Interviewer: The target is an HTH cro/C1-type domain-containing protein from Rhodobacterales: MITGNQIRIARFALRWSVTELSEKSGVSVRTLKRIEATDSVPSASASTVQEIKKCLETSGIEFIGTPDDRPGIRIGEPKIPRA

The starting design is this 90-residue minibinder: QNLSNYPPEPGGRINYYPIPESTFRNAPTIMRRRYSDAQVTARLETDPDDPNLKAYVFTIRYRDGRIGRIGFVARVNDGDDDDDDDDDDQ

Predicted complex (target, then binder):
């Protein structure tokens, strides 16, 4: 399980707006703001959290730690431009 | 506040961790003290949507040439930005 903290800092690390995460994950802006306001494991459905997690992982985020022990994220160097 | 439990990521990746506002305000001092035998640079970053969501990103250059990076993200108080005496009158 991941926390709202982890989702918030993952989006921050990608330099995405909440609207951009909404578009990429398919989760509404309102739901994302509620989830990001939660410091612990969010009350949203498991499938909603999994959609957000998968979107962030596909974009280069690695979730590290646990909800009870230094929850965080890891992100790599930007890839070279494709063109 | 103690940031020693948050290891920097060697090898060009960055770990980000959430921290309380009080720790955030002291993070540059804490990190320079913790890594006093290294060069520590800090960069302040702000979320594109939320001006109260901020991070310090530290780059630690060790004497042997290794580089570590770590970011600490916090929500800071709205409308009161007094933790770095920065004034827009230059």
């Amino acid at each position: 399980m991941i926390t709202g903290n982890q989702i918030r800092i993952a989006r921050f690390a990608l330099r995405w707006s909440v609207t951009e995460l909404s578009e990429k994950s398919g989760v509404s802006v309102r739901t994302l703001k509620r989830i990001e306001a939660t410091d612990s494991v969010p009350s949203a459905s498991a499938s909603t959290v999994q959609e957000i997690k998968k979107c962030l992982e596909t974009s280069g985020i690695e979730f590290i730690g646990t909800p009870d022990d230094r929850p965080g994220i890891r992100i790599g160097e930007p890839k070279i431009p494709r063109a | 506040q103690n940031l020693s439990n948050y290891p920097p990521e060697p090898g060009g990746r960055i770990n980000y961790y959430p921290i309380p506002e009080s720790t955030f305000r002291n993070a540059p001092t804490i990190m320079r003290r913790r890594y006093s035998d290294a060069q520590v640079t800090a960069r302040l970053e702000t979320d594109p949507d939320d001006p109260n969501l901020k991070a310090y990103v530290f780059t630690i250059r060790y004497r042997d040439g290794r580089i570590g990076r770590i970011g600490f993200v916090a929500r800071v108080n709205d409308g009161d930005d007094d933790d770095d005496d920065d004034d827009d009158d230059q």

How does it sit?

Designer: Its first strand pairs with a target strand, binder Ile14 and Tyr16 making backbone hydrogen bonds to target Ile75 and Ile73. Neighbouring binder strands and a loop cover the target helix bearing Arg8, Ile9, Arg11 and Phe12. All structures and binding effects here are computed; none are measured.

Interviewer: Taking that as the current lead, what about the binder swaps Arg13→Val + Val73→Thr?

Designer: Arg13 forms a salt bridge with target Glu62 and lies along Arg74, Ile75 and Gly76; Val73 touches target Ile9. The candidate ranks worse. Threonine keeps its contact, but valine reaches only Arg74, so it may be too short.

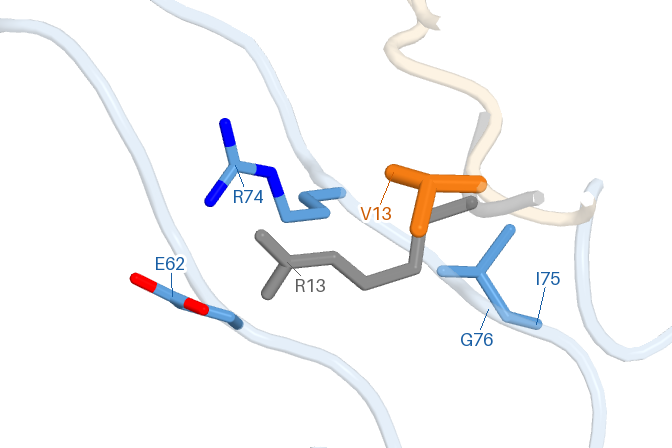
Arg13→Val beside target Glu62, Arg74, Ile75 and Gly76, with the old side chain gray, the new one orange and target residues blue. Each close-up shows one of several predicted models, with close polar atoms joined by dashes; the discussion ignores those that don't recur across predictions.

Interviewer: And Asp47→Tyr + Pro48→Asn?

Designer: Asp47 pairs with target Arg11 and touches Phe12, while Pro48 grazes Arg15 and Trp16. Predicted binding is weaker. Tyrosine meets target Phe12 and Arg15, but asparagine finds no lasting partner. Losing the aspartate's charge may matter, although binder Asp50 takes over the salt bridge.

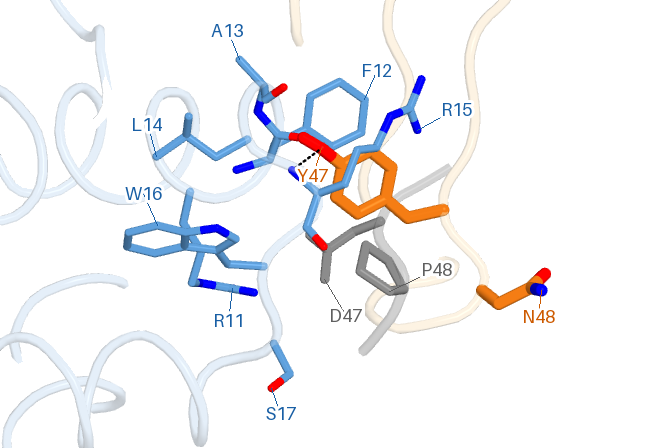
Asp47→Tyr + Pro48→Asn near target Arg11, Phe12, Arg15 and Trp16.

Interviewer: What does Ile14→Val + Pro18→Glu do?

Designer: Ile14 binds through its backbone, and Pro18 rests against target Asn5 and Ile9. The ranking is about level. Valine preserves the strand pairing. Glutamate bonds to target Asn5 and Arg8 but approaches Asp39, whose like charge may cancel the benefit.

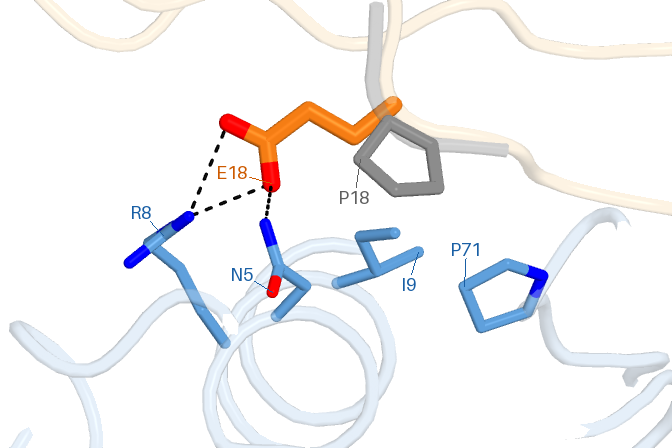
Pro18→Glu among target Asn5, Arg8 and Ile9.

Interviewer: How about Tyr6→His + Tyr16→Gln + Pro18→Asn?

Designer: Tyr6 leans on target Arg70, Tyr16 on Phe12, Ala13, Ile73 and Ile75, and Pro18 on Asn5 and Ile9. This is a predicted loss. Histidine and asparagine retain those partners, but glutamine keeps only Ile73, suggesting that this hydrophobic patch needs a large ring.

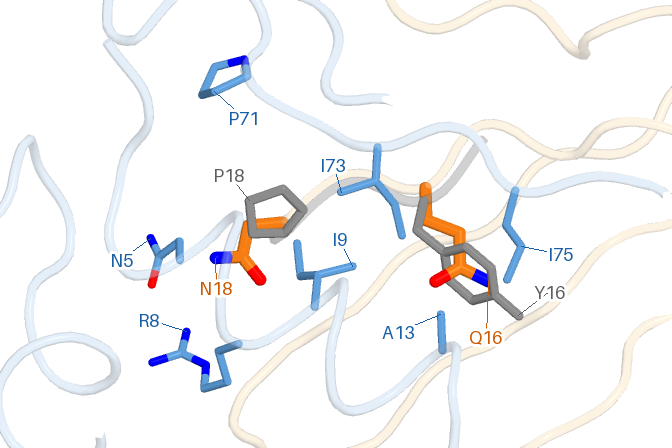
Tyr16→Gln + Pro18→Asn with target Asn5, Ile9, Ala13, Ile73 and Ile75.

Interviewer: And Gly12→His + Leu53→Gln?

Designer: Gly12 skims target Glu77, and Leu53 sits against Arg8 and Phe12. Predicted binding hardly moves. Histidine stays peripheral. Glutamine gives up target Phe12 but hydrogen-bonds to Arg8, perhaps an even trade.

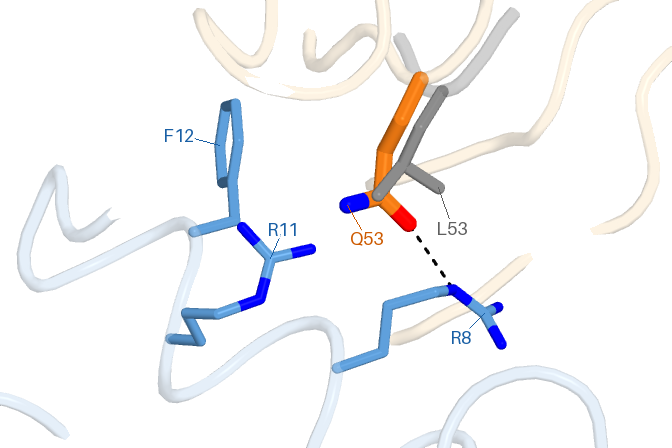
Leu53→Gln beside target Arg8, Arg11 and Phe12.

Interviewer: What happens with Asn5→Gln + Tyr17→Gln?

Designer: Binder Asn5 makes a backbone hydrogen bond to target Arg70, and Tyr17 covers Ile64, Arg70 and Gly72. The pair is predicted to diminish binding. Gln5 lies against Arg70 without that bond, while Gln17 abandons the ring's partners. That lost cover is the likelier cause, despite new contacts from binder Tyr6.

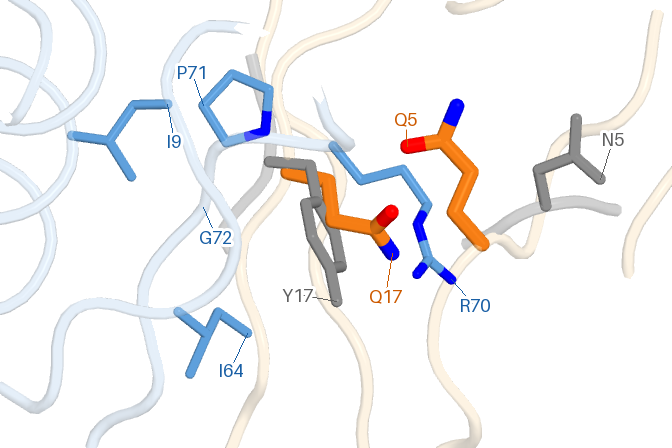
Tyr17→Gln + Asn5→Gln near target Ile64, Arg70, Pro71 and Gly72.

Interviewer: What of Ser4→Ala + Glu9→Pro + Asn26→Arg?

Designer: Only Glu9 consistently meets the target, through a salt bridge with Arg74. The candidate ranks about the same. Proline merely brushes Arg74 and the others remain out of contact, so that bridge seems dispensable.

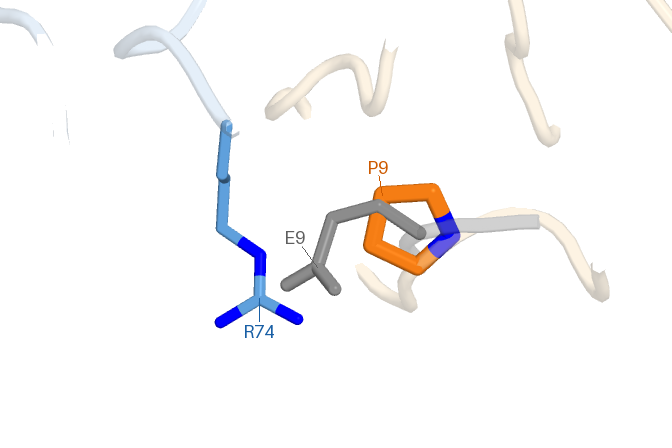
Glu9→Pro next to target Arg74.

Interviewer: And Glu9→Tyr + Asn15→Gly + Arg69→Asn?

Designer: Glu9 and Asn15 both engage target Arg74, Asn15 also touches Ile64, and Arg69 has no regular partner. It is inferior by the score. Tyrosine hydrogen-bonds to Arg74, but glycine leaves little contact, and binder Asn5 and Tyr17 lose their links to target Arg70. Glycine's flexibility may loosen the pairing strand.

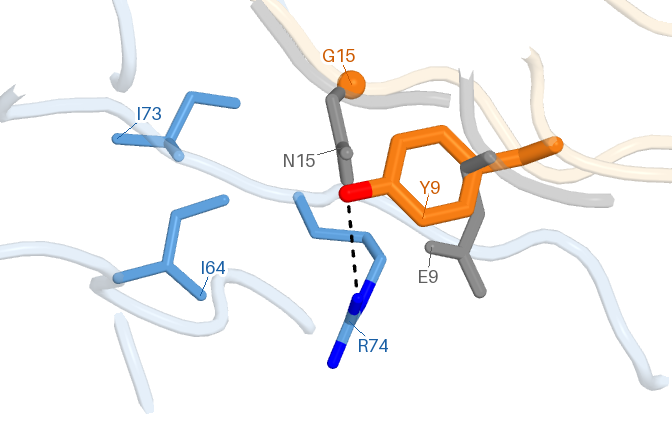
Asn15→Gly + Glu9→Tyr with target Ile64, Ile73 and Arg74.

Interviewer: How does Leu53→Phe + Val73→Thr fare?

Designer: Leu53 contacts target Arg8 and Phe12, and Val73 contacts Ile9. There is no clear predicted change. Both replacements keep those partners, and phenylalanine adds Ile9. Threonine seems tolerable here, which points toward Arg13→Val in the earlier loss.

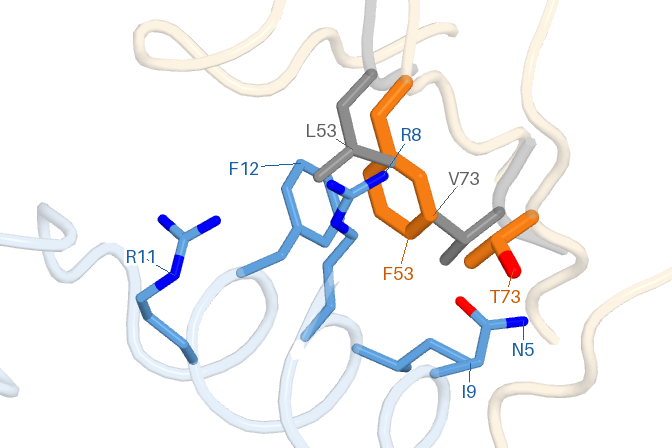
Leu53→Phe + Val73→Thr against target Arg8, Ile9 and Phe12.

Interviewer: What about Tyr6→Phe + Glu45→Asp + Ala55→Ile?

Designer: Tyr6 touches target Arg70. Glu45 and Ala55 both meet target Phe12, with Glu45 also bridging to Arg15. This one ranks worse. All keep their partners, so the contacts don't explain it, though isoleucine might crowd Phe12.

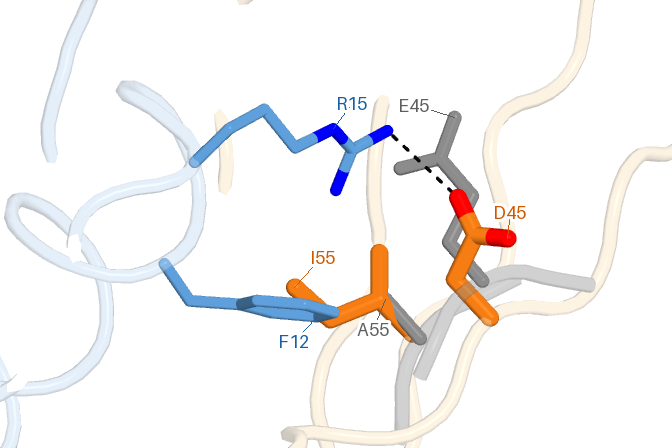
Glu45→Asp + Ala55→Ile around target Phe12 and Arg15.

Interviewer: And Asn5→Gln + Pro48→Ile?

Designer: Binder Asn5 has its backbone bond to target Arg70, and Pro48 has only glancing contact with Arg15 and Trp16. The pair is predicted to boost binding and becomes the current lead. Glutamine keeps the bond and adds packing on Arg70, while isoleucine settles against Arg15 and Trp16. The extra buried surface probably helps, though either swap could be responsible.

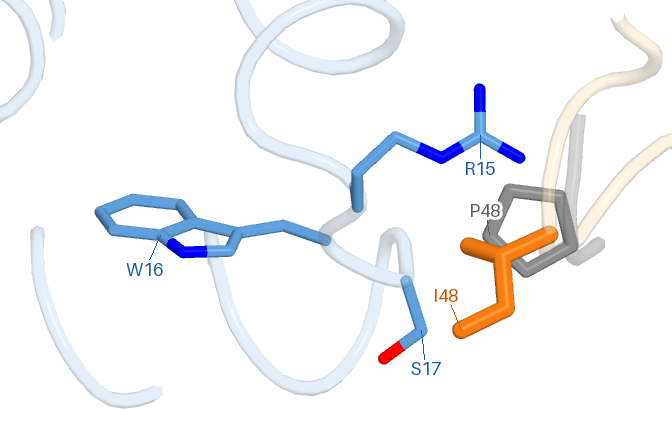
Pro48→Ile beside target Arg15, Trp16 and Ser17.

Interviewer: On that background, what does Arg13→Lys + Asn15→Asp + Pro18→Ala do?

Designer: Arg13 bridges to target Glu62 but sits near the like-charged Arg74. Asn15 hydrogen-bonds to that arginine, and Pro18 touches target Asn5 and Ile9. Predicted binding is stronger, making this the current lead.

Lysine still lies along target Arg74 to Gly76, with neither the Glu62 bridge nor the close repulsion. Aspartate forms a salt bridge with Arg74 as binder Glu9 loses its own, and alanine keeps only target Asn5. Better charge matching around Arg74 is plausible, but no swap is isolated.

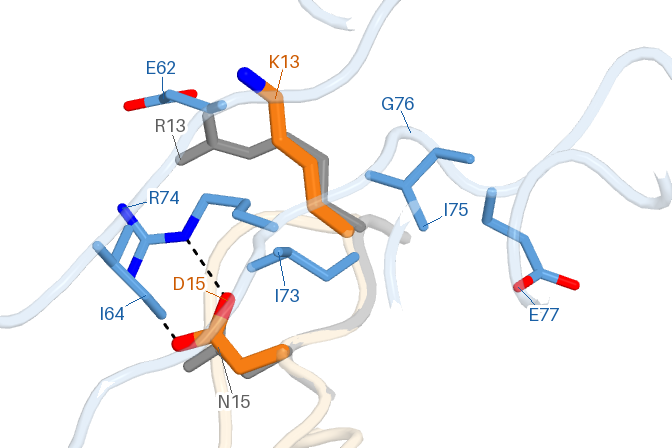
Arg13→Lys + Asn15→Asp with target Glu62, Ile64, Arg74, Ile75 and Gly76.

Interviewer: What about Ile14→Glu + Val73→Ala?

Designer: Ile14 pairs with the backbone of target Ile75, and Val73 now touches both Ile9 and Phe12. The result is a predicted loss. The pairing survives, but alanine scarcely reaches Ile9. Lost packing could contribute, as could replacing a branched, strand-favoring residue with glutamate.

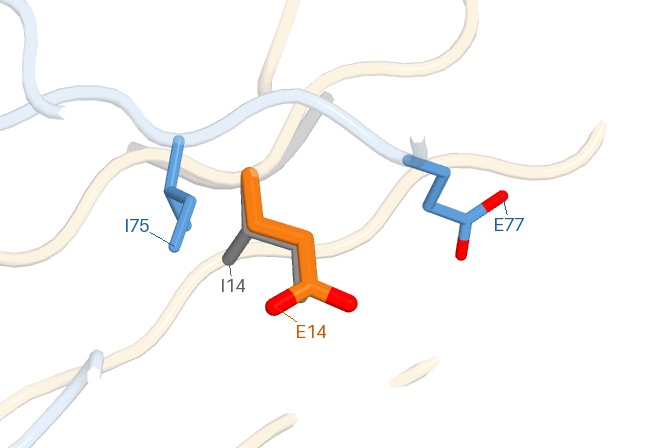
Ile14→Glu near target Ile75 and Glu77.

Interviewer: And Ile48→Val + Leu53→Met + Ala55→Leu?

Designer: In the current lead, Ile48 rests on target Trp16, Leu53 on Arg8 and Phe12, and Ala55 on Phe12. The candidate ranks far worse. Valine shifts to target Ser17. Methionine and leucine keep their partners, but binder Tyr16 and Glu45 lose Phe12. Bulk at 55 may displace them, and the lost tryptophan contact may add to the cost.

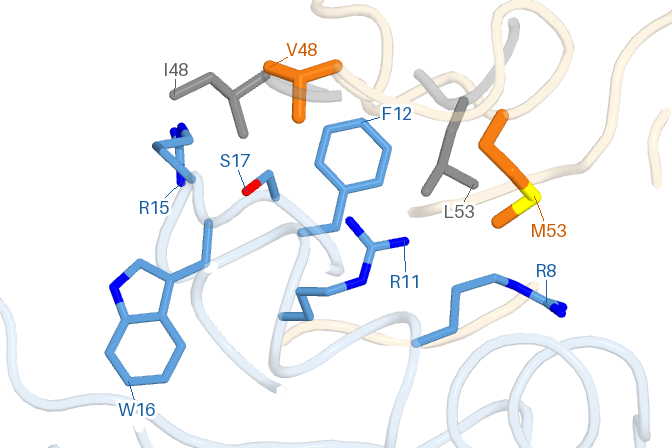
Leu53→Met + Ile48→Val with target Arg8, Phe12, Trp16 and Ser17.

Interviewer: How about Lys13→Met + Glu45→Gln + Arg75→Glu?

Designer: Lys13 runs along target Arg74 to Gly76, and Glu45 pairs with Arg15. Binder Arg75 bridges to target Asp39, close to Arg8. Predicted binding is weaker. Methionine keeps the packing, and glutamate switches the bridge to Arg8. Glutamine hydrogen-bonds to the target Phe12 backbone but forfeits the Arg15 salt bridge, one possible cause.

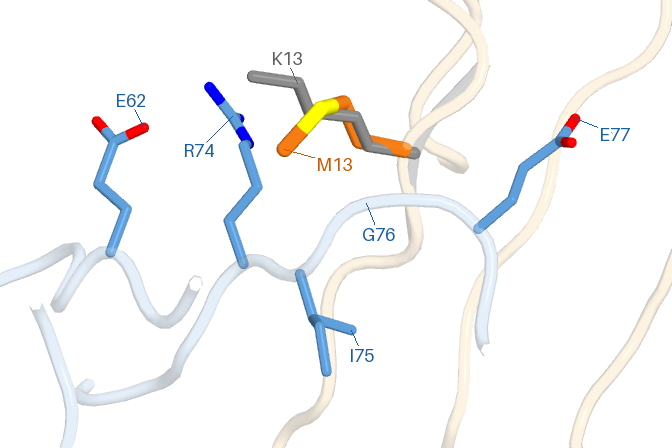
Lys13→Met beside target Glu62, Arg74, Ile75 and Gly76.

Interviewer: What happens with Ile14→Glu + Leu53→Asn?

Designer: Ile14 supplies its backbone bond to target Ile75, and Leu53 covers Arg8 and Phe12. It is far inferior by the score. The backbone bond holds, while asparagine trades Phe12 for a hydrogen bond to Arg8. Glutamine made that trade without evident cost, so suspicion falls on Glu14 or asparagine's shorter reach.

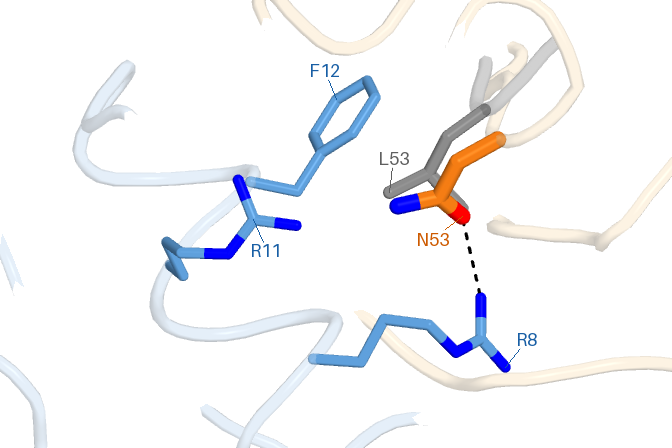
Leu53→Asn near target Arg8, Arg11 and Phe12.

Interviewer: And Asp15→Glu + Ile48→Gln?

Designer: Asp15 touches target Ile64 and bridges to Arg74, while Ile48 lies against Trp16. This is a large predicted loss. Glutamate keeps the aspartate's partners, whereas glutamine leaves Trp16 for the backbone of target Arg15. Lost hydrophobic contact is the more visible explanation, though the longer acid could also fit less well.

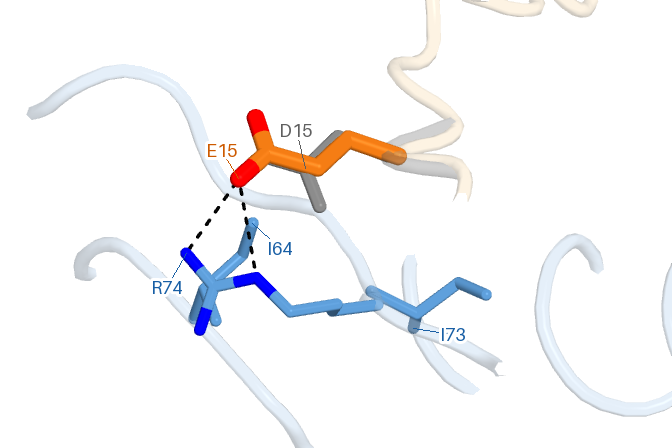
Asp15→Glu with target Ile64, Ile73 and Arg74.

Interviewer: Which design comes out best overall?

Designer: The one carrying Asn5→Gln + Arg13→Lys + Asn15→Asp + Pro18→Ala + Pro48→Ile. It ranks far better than the start, and its interface is predicted with confidence.

Its sequence is: QNLSQYPPEPGGKIDYYAIPESTFRNAPTIMRRRYSDAQVTARLETDIDDPNLKAYVFTIRYRDGRIGRIGFVARVNDGDDDDDDDDDDQ

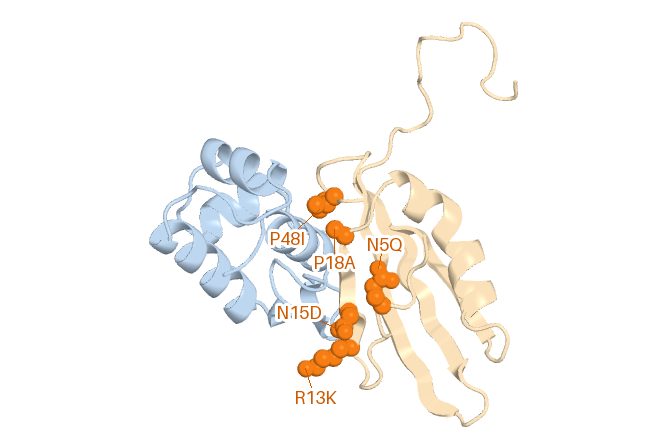
The whole final complex, with the target pale blue, the binder pale orange and side chains that differ from the start as orange spheres.

Interviewer: So what does this target want from a binder?

Designer: The predictions favor a strand paired with target Ile73 and Ile75, with a branched hydrophobic residue at binder position 14 and aromatic rings at 16 and 17. They favor acids facing the target's arginines: Asp15 for Arg74, Glu45 for Arg15 and Asp47 for Arg11. Lysine at 13 lies along the target strand, and glutamine at 5 against Arg70.

Around target Phe12, the preference is for a small residue at binder 55 and something valine-sized at 73, with isoleucine at 48 reaching target Trp16. Binder positions 9 and 18 seem more forgiving, and 53 accepts glutamine or phenylalanine.

The predictions argue against glutamate at 14, glycine at 15, glutamine in place of the strand's tyrosines, bulk at 55, and shorter or polar residues at 48. Since every candidate combines swaps, each single-position preference remains an inference.